# Reshaping an antibody interface against a clostridial plasmid stabilization protein

The target, a plasmid stabilization system protein from Clostridia (possibly one domain of it): MNSEKGSKFKIILAKQPARYIERLNRKWQERILAILEDMSVNPFTGDIETIKGKPGHYRRRIGGYRLKFTVNIEERAVHILAFGPKGDFEY

The starting antibody Fv: VH: EVQLLESGGGLVQPGGSLRLSCAASGFLFGEYAMSWVRQAPGKGLEWVSAIGGLGGTTYYADSVKGRFTISRDNSKNTLYLQMNSLRDEDTAVYYCAKNRLPTGAGTFYDWGQGTLVTVSS VL: DIQMTQSPSSLSASVGDRVTITCQASQDINKYLNWYQQRPGKAPKLLIFEADKLHTGVPSRFSGSGSGTDFTFTISSLQPEDIATYYCQQDDDYPPTFGQGTKLEIK

The two are predicted to dock like this:
Amino acid sequence: MNSEKGSKFKIILAKQPARYIERLNRKWQERILAILEDMSVNPFTGDIETIKGKPGHYRRRIGGYRLKFTVNIEERAVHILAFGPKGDFEY
Amino acid sequence: EVQLLESGGGLVQPGGSLRLSCAASGFLFGEYAMSWVRQAPGKGLEWVSAIGGLGGTTYYADSVKGRFTISRDNSKNTLYLQMNSLRDEDTAVYYCAKNRLPTGAGTFYDWGQGTLVTVSS
Amino acid sequence: DIQMTQSPSSLSASVGDRVTITCQASQDINKYLNWYQQRPGKAPKLLIFEADKLHTGVPSRFSGSGSGTDFTFTISSLQPEDIATYYCQQDDDYPPTFGQGTKLEIK
């Protein structure tokens, strides 16, 4: 059954994470772009935790960085809300 | 298949301005970072500026910072370079280049044929 | 800024010769080194990226190797159409920087 065709999640980057990724060196840009592609197939892979007091908000650990996102299953969209070093994020 | 066509070059006096355009086709323009690379007559290649595909972050060589402005219009598949306060050392062929990644890393996958800018008294 | 130094600045060789050009970076750039060909009066053309990967449509007589700071570009059997200037370029970090070029002539 080939139901996965056209079932990928659309990745929607907010301005802050888009610009942050662009300023990384080449190695990190490639790593983050690959992770976003993985999330378009399954947004819940990797080291993910929920955020206390914010239902439907998730945080993915990527080395010393954190990626905050929400997922809209009905619209099949992943909204990347923030990206940056661990020290810039609340729990 | 990928085509990049620069225009807007010409002869200008020092202190003058020019706006370069690069019409792009054959690829999803908004998915790629884009760059300007120049070559003075008889000289090597010098990267000038880049603009990201994701967030539109702009980058400039120190030699042009504050004088040149890169921009893009994804609805027209067009890259721009506004050049102000031109100097003799800005004389070069200016190439439009498509970067390999959406993020502005500097692998220049495809190149236009260039447009000549001559800054002369 | 990462400085890129090419050797030699120019060379002459005969058709069929093996040609080697080297490129040295002022700091470790991993594998993020590209090679371009610019024929007289033409735009540059990407030949090799990530040190050793051939760009689409590039003949197999062209090859690259190296990592870190020392990189090599090789034409295994020189052809008349290979008259050009060759540039290395790093894309490990901003700003992207080019070597000074190597002008290749056929005897």
């Amino acid at each position: 059954m080939n139901s996965e065709k056209g079932s990928k999640f659309k990745i929607i980057l907010a301005k802050q994470p888009a610009r942050y990724i662009e300023r990384l060196n080449r190695k990190w840009q490639e790593r983050i772009l690959a992770i976003l592609e993985d999330m378009s197939v399954n947004p819940f892979t990797g080291d993910i935790e929920t955020i206390k007091g914010k239902p439907g908000h998730y945080r993915r650990r990527i080395g010393g960085y954190r990626l905050k996102f929400t997922v809209n299953i009905e619209e099949r969209a992943v909204h990347i809300l923030a990206f940056g070093p661990k020290g810039d994020f609340e729990y | 298949e990928v085509q990049l066509l620069e225009s807007g070059g010409g002869l200008v006096q020092p202190g003058g301005s020019l706006r370069l355009s690069c019409a792009a086709s054959g690829f999803l323009f908004g998915e790629y970072a884009m760059s300007w690379v120049r070559q003075a007559p008889g000289k090597g290649l010098e990267w000038v500026s880049a603009i990201g595909g994701l967030g539109g972050t702009t980058y400039y060589a120190d030699s042009v910072k504050g004088r040149f402005t890169i921009s893009r219009d994804n609805s027209k598949n067009t890259l721009y370079l506004q050049m102000n306060s031109l100097r003799d050392e800005d004389t070069a062929v200016y190439y439009c280049a498509k970067n390999r990644l959406p993020t502005g890393a500097g692998t220049f996958y495809d190149w236009g044929q260039g447009t000549l800018v001559t800054v002369s008294s | 800024d990462i400085q890129m130094t090419q050797s030699p600045s120019s060379l002459s060789a005969s058709v069929g010769d093996r040609v080697t050009i080297t490129c040295q970076a002022s700091q470790d750039i991993n594998k993020y080194l590209n090679w371009y060909q610019q024929r007289p009066g033409k735009a540059p053309k990407l030949l090799i990226f990530e040190a050793d990967k051939l760009h689409t449509g590039v003949p197999s007589r062209f090859s690259g190797s190296g990592s870190g700071t020392d990189f090599t570009f090789t034409i295994s059997s020189l052809q008349p159409e290979d008259i050009a200037t060759y540039y290395c370029q790093q894309d490990d970090d901003y700003p992207p920087t080019f070597g000074q070029g190597t002008k290749l002539e056929i005897k």

The site was a mostly helical stretch of the target from L13 to L33, rich in charged side chains. CDR-H2 gathered around E22, while CDR-H3 and the light chain surrounded R26. Below, antibody residues carry HC or LC for heavy or light chain, numbered sequentially along each chain, and unlabelled residues belong to the target.

All structures and effects here were computed from a prediction of the interface, and none was measured. Each variant was built on and compared with the template, the best design up to that point.

## Around target R26

The first mutation, LC D91Y, replaced a CDR-L3 aspartate that formed a salt bridge with R26. The variant was predicted to be a far weaker binder and was set aside. No reliable pose emerged, but tyrosine probably both forfeited the charge pairing and crowded the arginine.

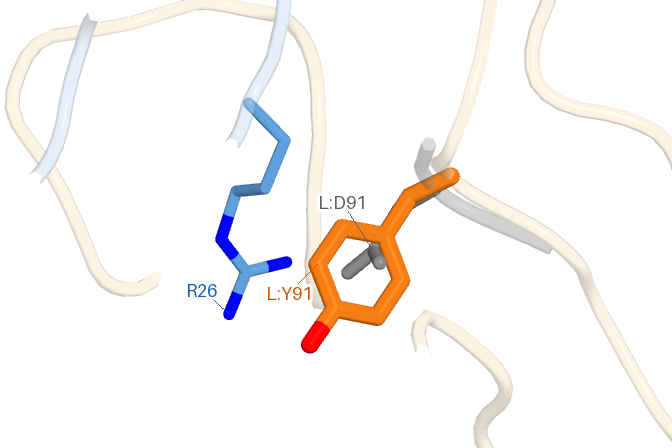
LC D91Y laid onto the template's pose near R26, with the old side chain gray, the new one orange and target residues blue, as in all close-ups. These views use one predicted model apiece and draw its polar contacts as dashes; the text follows the consensus of the predictions, so the two can differ.

HC A105L enlarged a CDR-H3 residue that only grazed R26 and Q29. In the model it appeared to enhance binding, and it became the template. The leucine packed against N25 and R26, HC L54 reached I21, and LC Y94 gained hydrogen bonds to Q29 and the E22 backbone. The longer nonpolar side chain probably filled space that alanine left empty.

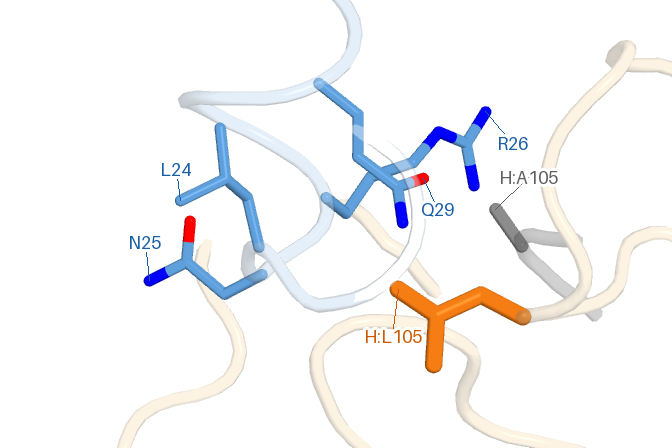
HC A105L with target L24, N25, R26 and Q29.

Next came HC L54I/T107S with LC Y32F/D91E. HC L54 lay against L13, A18, I21 and E22, and HC T107 brushed R26. LC Y32 rested on R26, K27 and E30, beside the LC D91 salt bridge. In a word, the prediction was worse, so the template stayed. LC F32 and LC E91 preserved those contacts, but HC I54 lost L13 and I21, HC S107 made no lasting contact, and HC P102 left L33. Isoleucine's branching may have suited the hydrophobic patch less well, though the mutations were not separated.

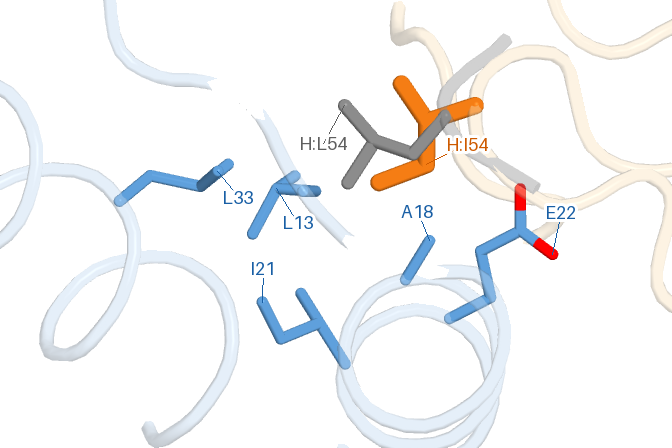
HC L54I with target L13, A18, I21, E22 and L33.

## CDR-H2 and its surroundings

HC G56N added a side chain where the backbone hydrogen-bonded to E22. This variant was expected to bind far more weakly and was dropped. It could not be placed with confidence. Glycine may have allowed a tight turn or close approach that asparagine could not.

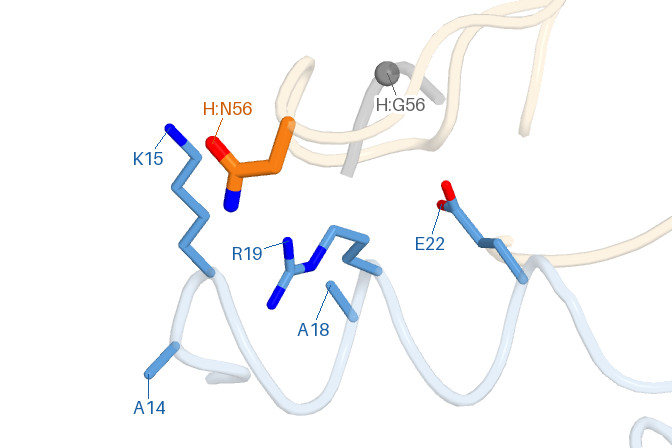
HC G56N with target A14, K15, A18, R19 and E22.

HC N99A and LC N30D changed residues in CDR-H3 and CDR-L1 that had no persistent target contact. Modelled binding appeared essentially unaffected, and the template was retained. Both replacements also stayed clear of the target, which probably explains the result, although HC T103 picked up I21.

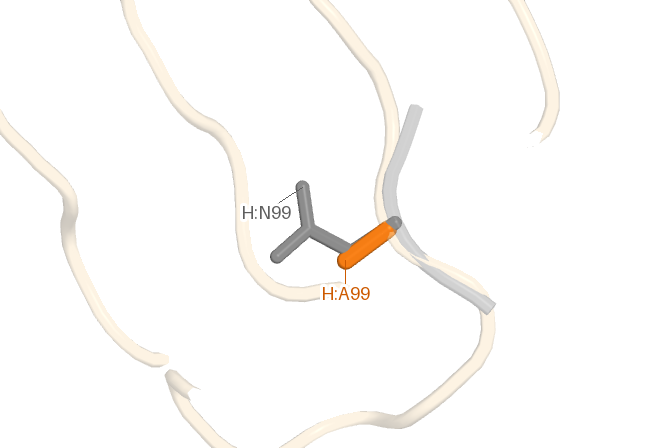
HC N99A, with no target residue near enough to draw.

HC G55S altered a glycine whose backbone hydrogen-bonded to R19 and E22. The computed verdict was worse, and it was not kept. Serine packed on A18 and bonded to E22 and the R19 backbone, but HC G56 lost its bond to E22 and LC Y32 slipped off K27. The hydroxyl may have made its bonds at the expense of the surrounding fit.

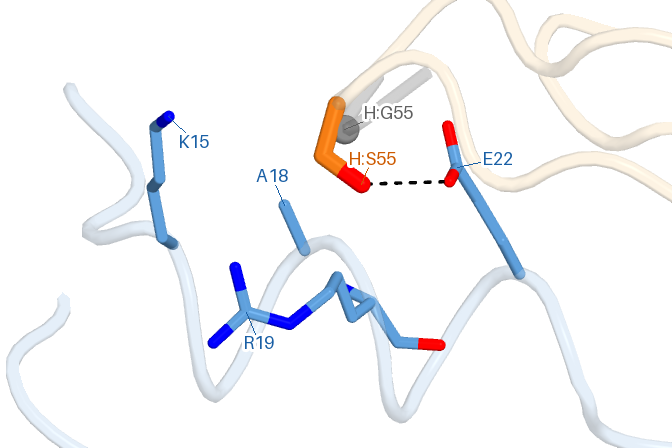
HC G55S with target K15, A18, R19 and E22.

HC L54H/T57R with LC Y32N changed the leucine on the hydrophobic patch, a threonine that hydrogen-bonded to E22 and touched R23, and the ring over R26 and K27. The variant was a far weaker binder by prediction and was discarded. With no dependable pose, the cause was uncertain. Two packing residues had become more polar, and the new arginine would have sat near R19 and R23.

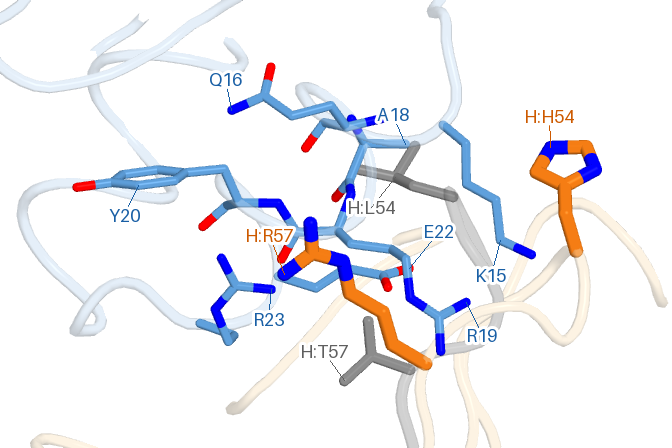
HC L54H/T57R laid onto the template's pose, among target residues including A18, R19, E22 and R23.

HC T57Y/T103H with LC E50R changed that threonine again, along with one that packed on E22 and hydrogen-bonded to Q29, and a glutamate paired with R26. The combination appeared to impair modelled binding severely and was left behind. No convincing complex formed. Rings may have been too bulky for the threonine sites, and LC R50 would have faced a like charge in R26.

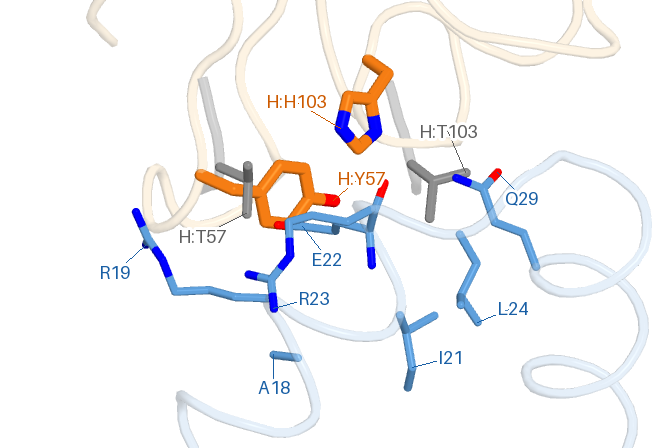
HC T57Y/T103H laid onto the template's pose, among target residues including E22, R23 and Q29.

HC T57S/R100T/F108Y came with LC D93N. Besides trimming HC T57 at E22 and R23, it removed an arginine that paired with E30 but sat close to the positive R26. HC F108 had no stable contact, and LC D93 skimmed N25. The predicted result was better, and all four entered the template. HC S57 kept the E22 bonds while releasing R23, HC T100 and HC Y108 stayed off the target, and LC N93 still skimmed N25. Relief of repulsion near R26 may have outweighed the lost salt bridge, but no mutation was tested alone.

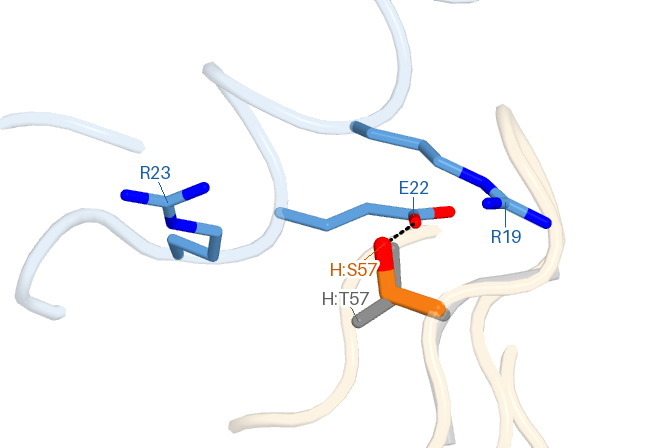
HC T57S with target R19, E22 and R23.

HC L54G/G56F/S57V with LC Y32F changed three CDR-H2 residues that bonded to E22, including the leucine on the hydrophobic patch, and a tyrosine now hydrogen-bonded to E30. This was predicted to be a far weaker binder, so the template stood. The pose was unresolved. Losing the leucine's packing, the glycine's compactness or the serine's hydroxyl could each have contributed.

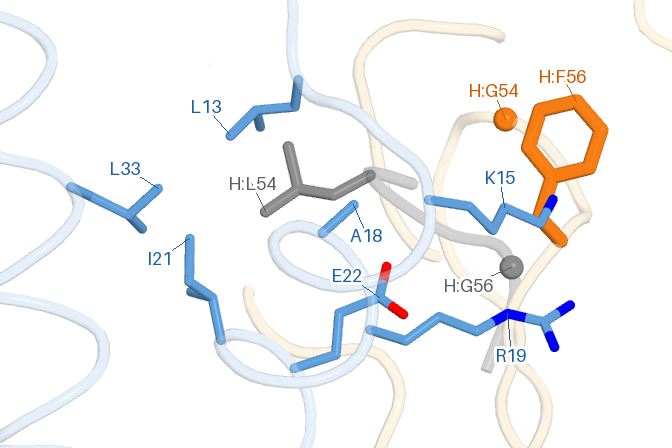
HC L54G/G56F laid onto the template's pose, among target residues including L13, A18, I21 and E22.

## Across the CDR-H2, CDR-H3 and light-chain contacts

HC G55A/N99A with LC D92F revisited the glycine bonded to R19 and E22 and the non-contacting asparagine, and changed an aspartate whose backbone bonded to that of R26. Binding appeared enhanced in the model, and this became the template. HC A55 packed on A18 and R19 and kept the E22 bond, while LC F92 kept its backbone bond and added packing on N25. HC L105 gained a backbone bond to Q29. The added nonpolar contacts plausibly helped, since HC A99 remained off the target and had been part of a neutral pair.

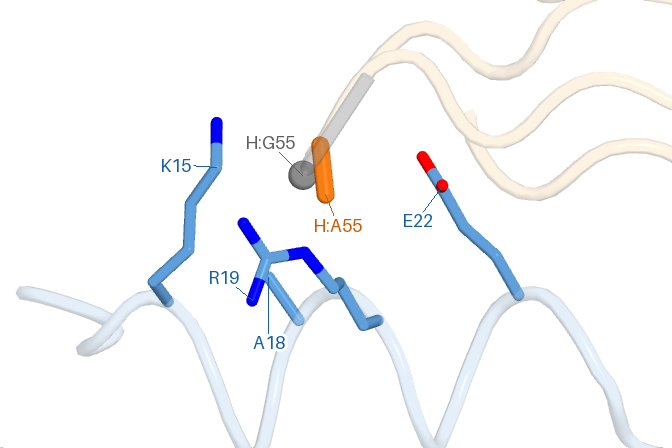
HC G55A with target K15, A18, R19 and E22.

HC Y59F/P102A/L105R came with LC E50F. HC Y59 had bonded to the E22 backbone and touched R23, HC P102 lay on L33, HC L105 covered N25, R26 and Q29, and LC E50 paired with R26. The prediction came out far worse, and none was adopted. HC F59 kept only R23, HC A102 left L33, and LC F50 lost the salt bridge. HC R105 traded its packing for bonds to the R23 and L24 backbone, and LC Y94 lost its bonds to E22 and Q29. The new bonds apparently could not offset so many losses.

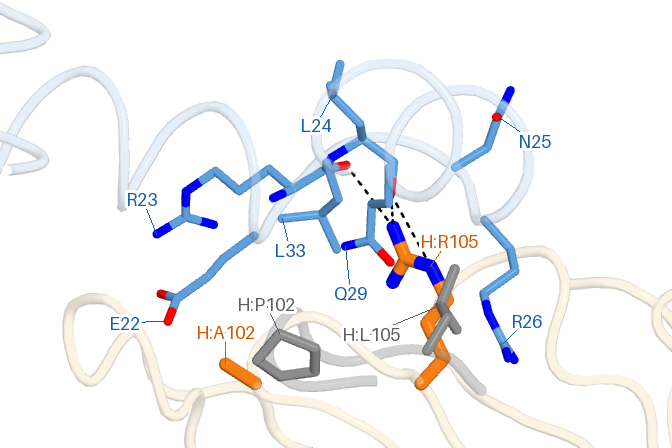
HC P102A/L105R with target residues including R23, L24, R26, Q29 and L33.

HC G104F with LC F92D enlarged a glycine that grazed Q29 and restored aspartate where phenylalanine had packed on N25. The variant was predicted to bind more strongly and became the template. HC F104 made no lasting contact, and LC D92 kept only the backbone bond to R26. CDR-H2 shifted, however: HC L54 exchanged E22 for L33, HC A55 moved from A18 to K15, and HC Y59 bonded to the E22 side chain. The mutated residues' own contacts did not explain the gain, which may have come from this repositioning.

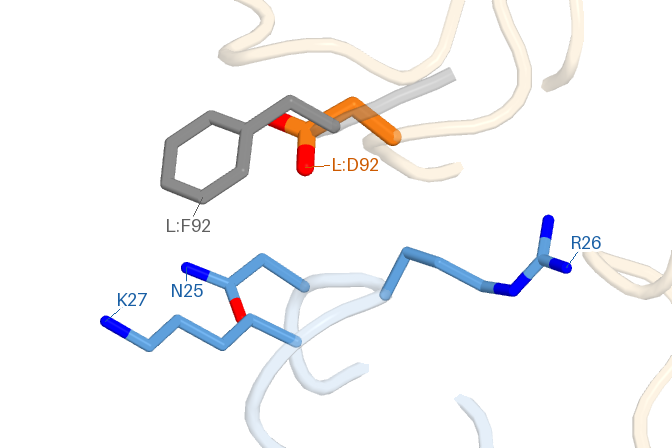
LC F92D with target N25, R26 and K27.

HC Y59R with LC Y32R replaced two tyrosines, the first bonded to and packed on E22, the second resting on R26 and K27. The pair appeared to impair computed binding greatly and was rejected. No trustworthy pose resulted. Arginine might have complemented E22, but at LC 32 it probably met repulsion from two basic residues.

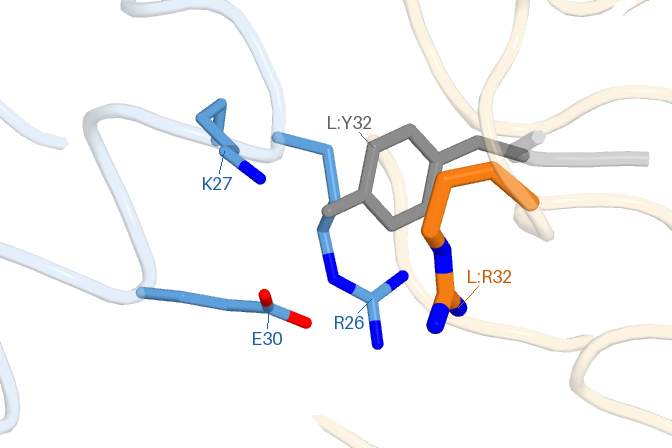
LC Y32R with target R26, K27 and E30.

HC A55W/G56Y/Y59K changed the alanine that packed on and bonded to K15, the glycine grazing K15, and the tyrosine at E22. Far worse summed up the prediction, and the template remained. HC W55 touched A18 instead, while HC Y56 and HC K59 found no stable partner. Despite some new contacts elsewhere, HC L54 lost A18, HC L101 lost L33 and LC Y94 lost R23. The large rings probably displaced the loop.

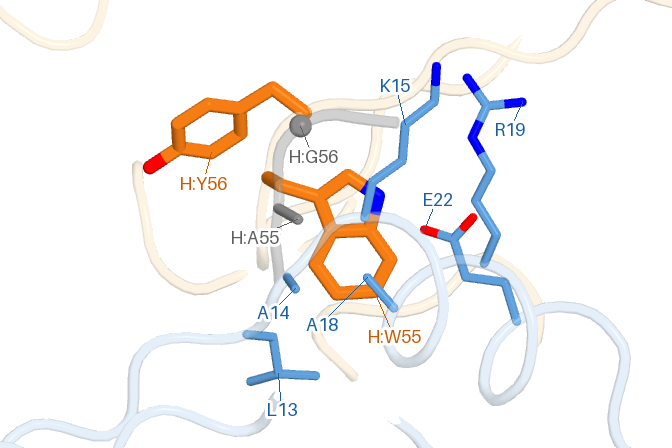
HC A55W/G56Y with target residues including K15, A18, R19 and E22.

HC G53D/A55M/L105R altered a glycine just touching E22, the alanine at K15, and the leucine that packed on Q29 and bonded through its backbone to R26. This variant was expected to be a far weaker binder and was not carried forward. It had no well-defined pose. Like charges, HC D53 near E22 and HC R105 near R26, were plausible causes, as was the bulk of methionine.

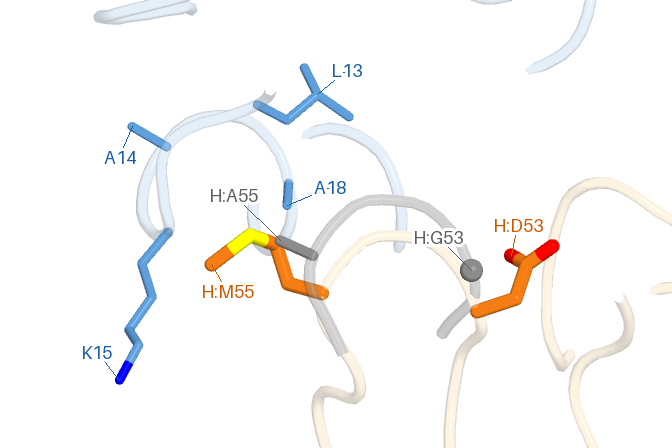
HC G53D/A55M with target L13, A14, K15 and A18.

## The interface as a whole

The best design carried HC G55A/T57S/N99A/R100T/G104F/A105L/F108Y and LC D93N. It had a confidently modelled interface and was predicted to bind far better than the starting antibody.

Its sequence: VH: EVQLLESGGGLVQPGGSLRLSCAASGFLFGEYAMSWVRQAPGKGLEWVSAIGGLAGSTYYADSVKGRFTISRDNSKNTLYLQMNSLRDEDTAVYYCAKATLPTFLGTYYDWGQGTLVTVSS VL: DIQMTQSPSSLSASVGDRVTITCQASQDINKYLNWYQQRPGKAPKLLIFEADKLHTGVPSRFSGSGSGTDFTFTISSLQPEDIATYYCQQDDNYPPTFGQGTKLEIK

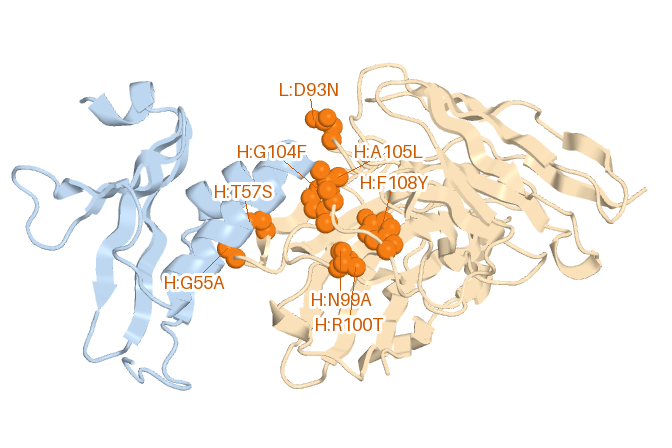
The final complex, with the target pale blue, the antibody pale orange and side chains that differ from the start as orange spheres.

The predictions favored a leucine at HC 54 against L13, A18, I21 and L33, followed by small residues: alanine at HC 55, glycine at HC 56 and serine at HC 57. Along the helix, they favored HC Y59 bonding to E22, HC T103 bonding to Q29, HC L101 and HC P102 covering L33, and a leucine at HC 105. Around R26, they favored an acid at LC 91, an aromatic ring at LC 32 and a backbone bond from LC 92.

They disfavored tyrosine at LC 91, serine at HC 55 and asparagine at HC 56, each tested alone. On the less direct evidence of combined mutations, they also argued against bulky residues at HC 55 to 57 and new positive charges near R26 and K27.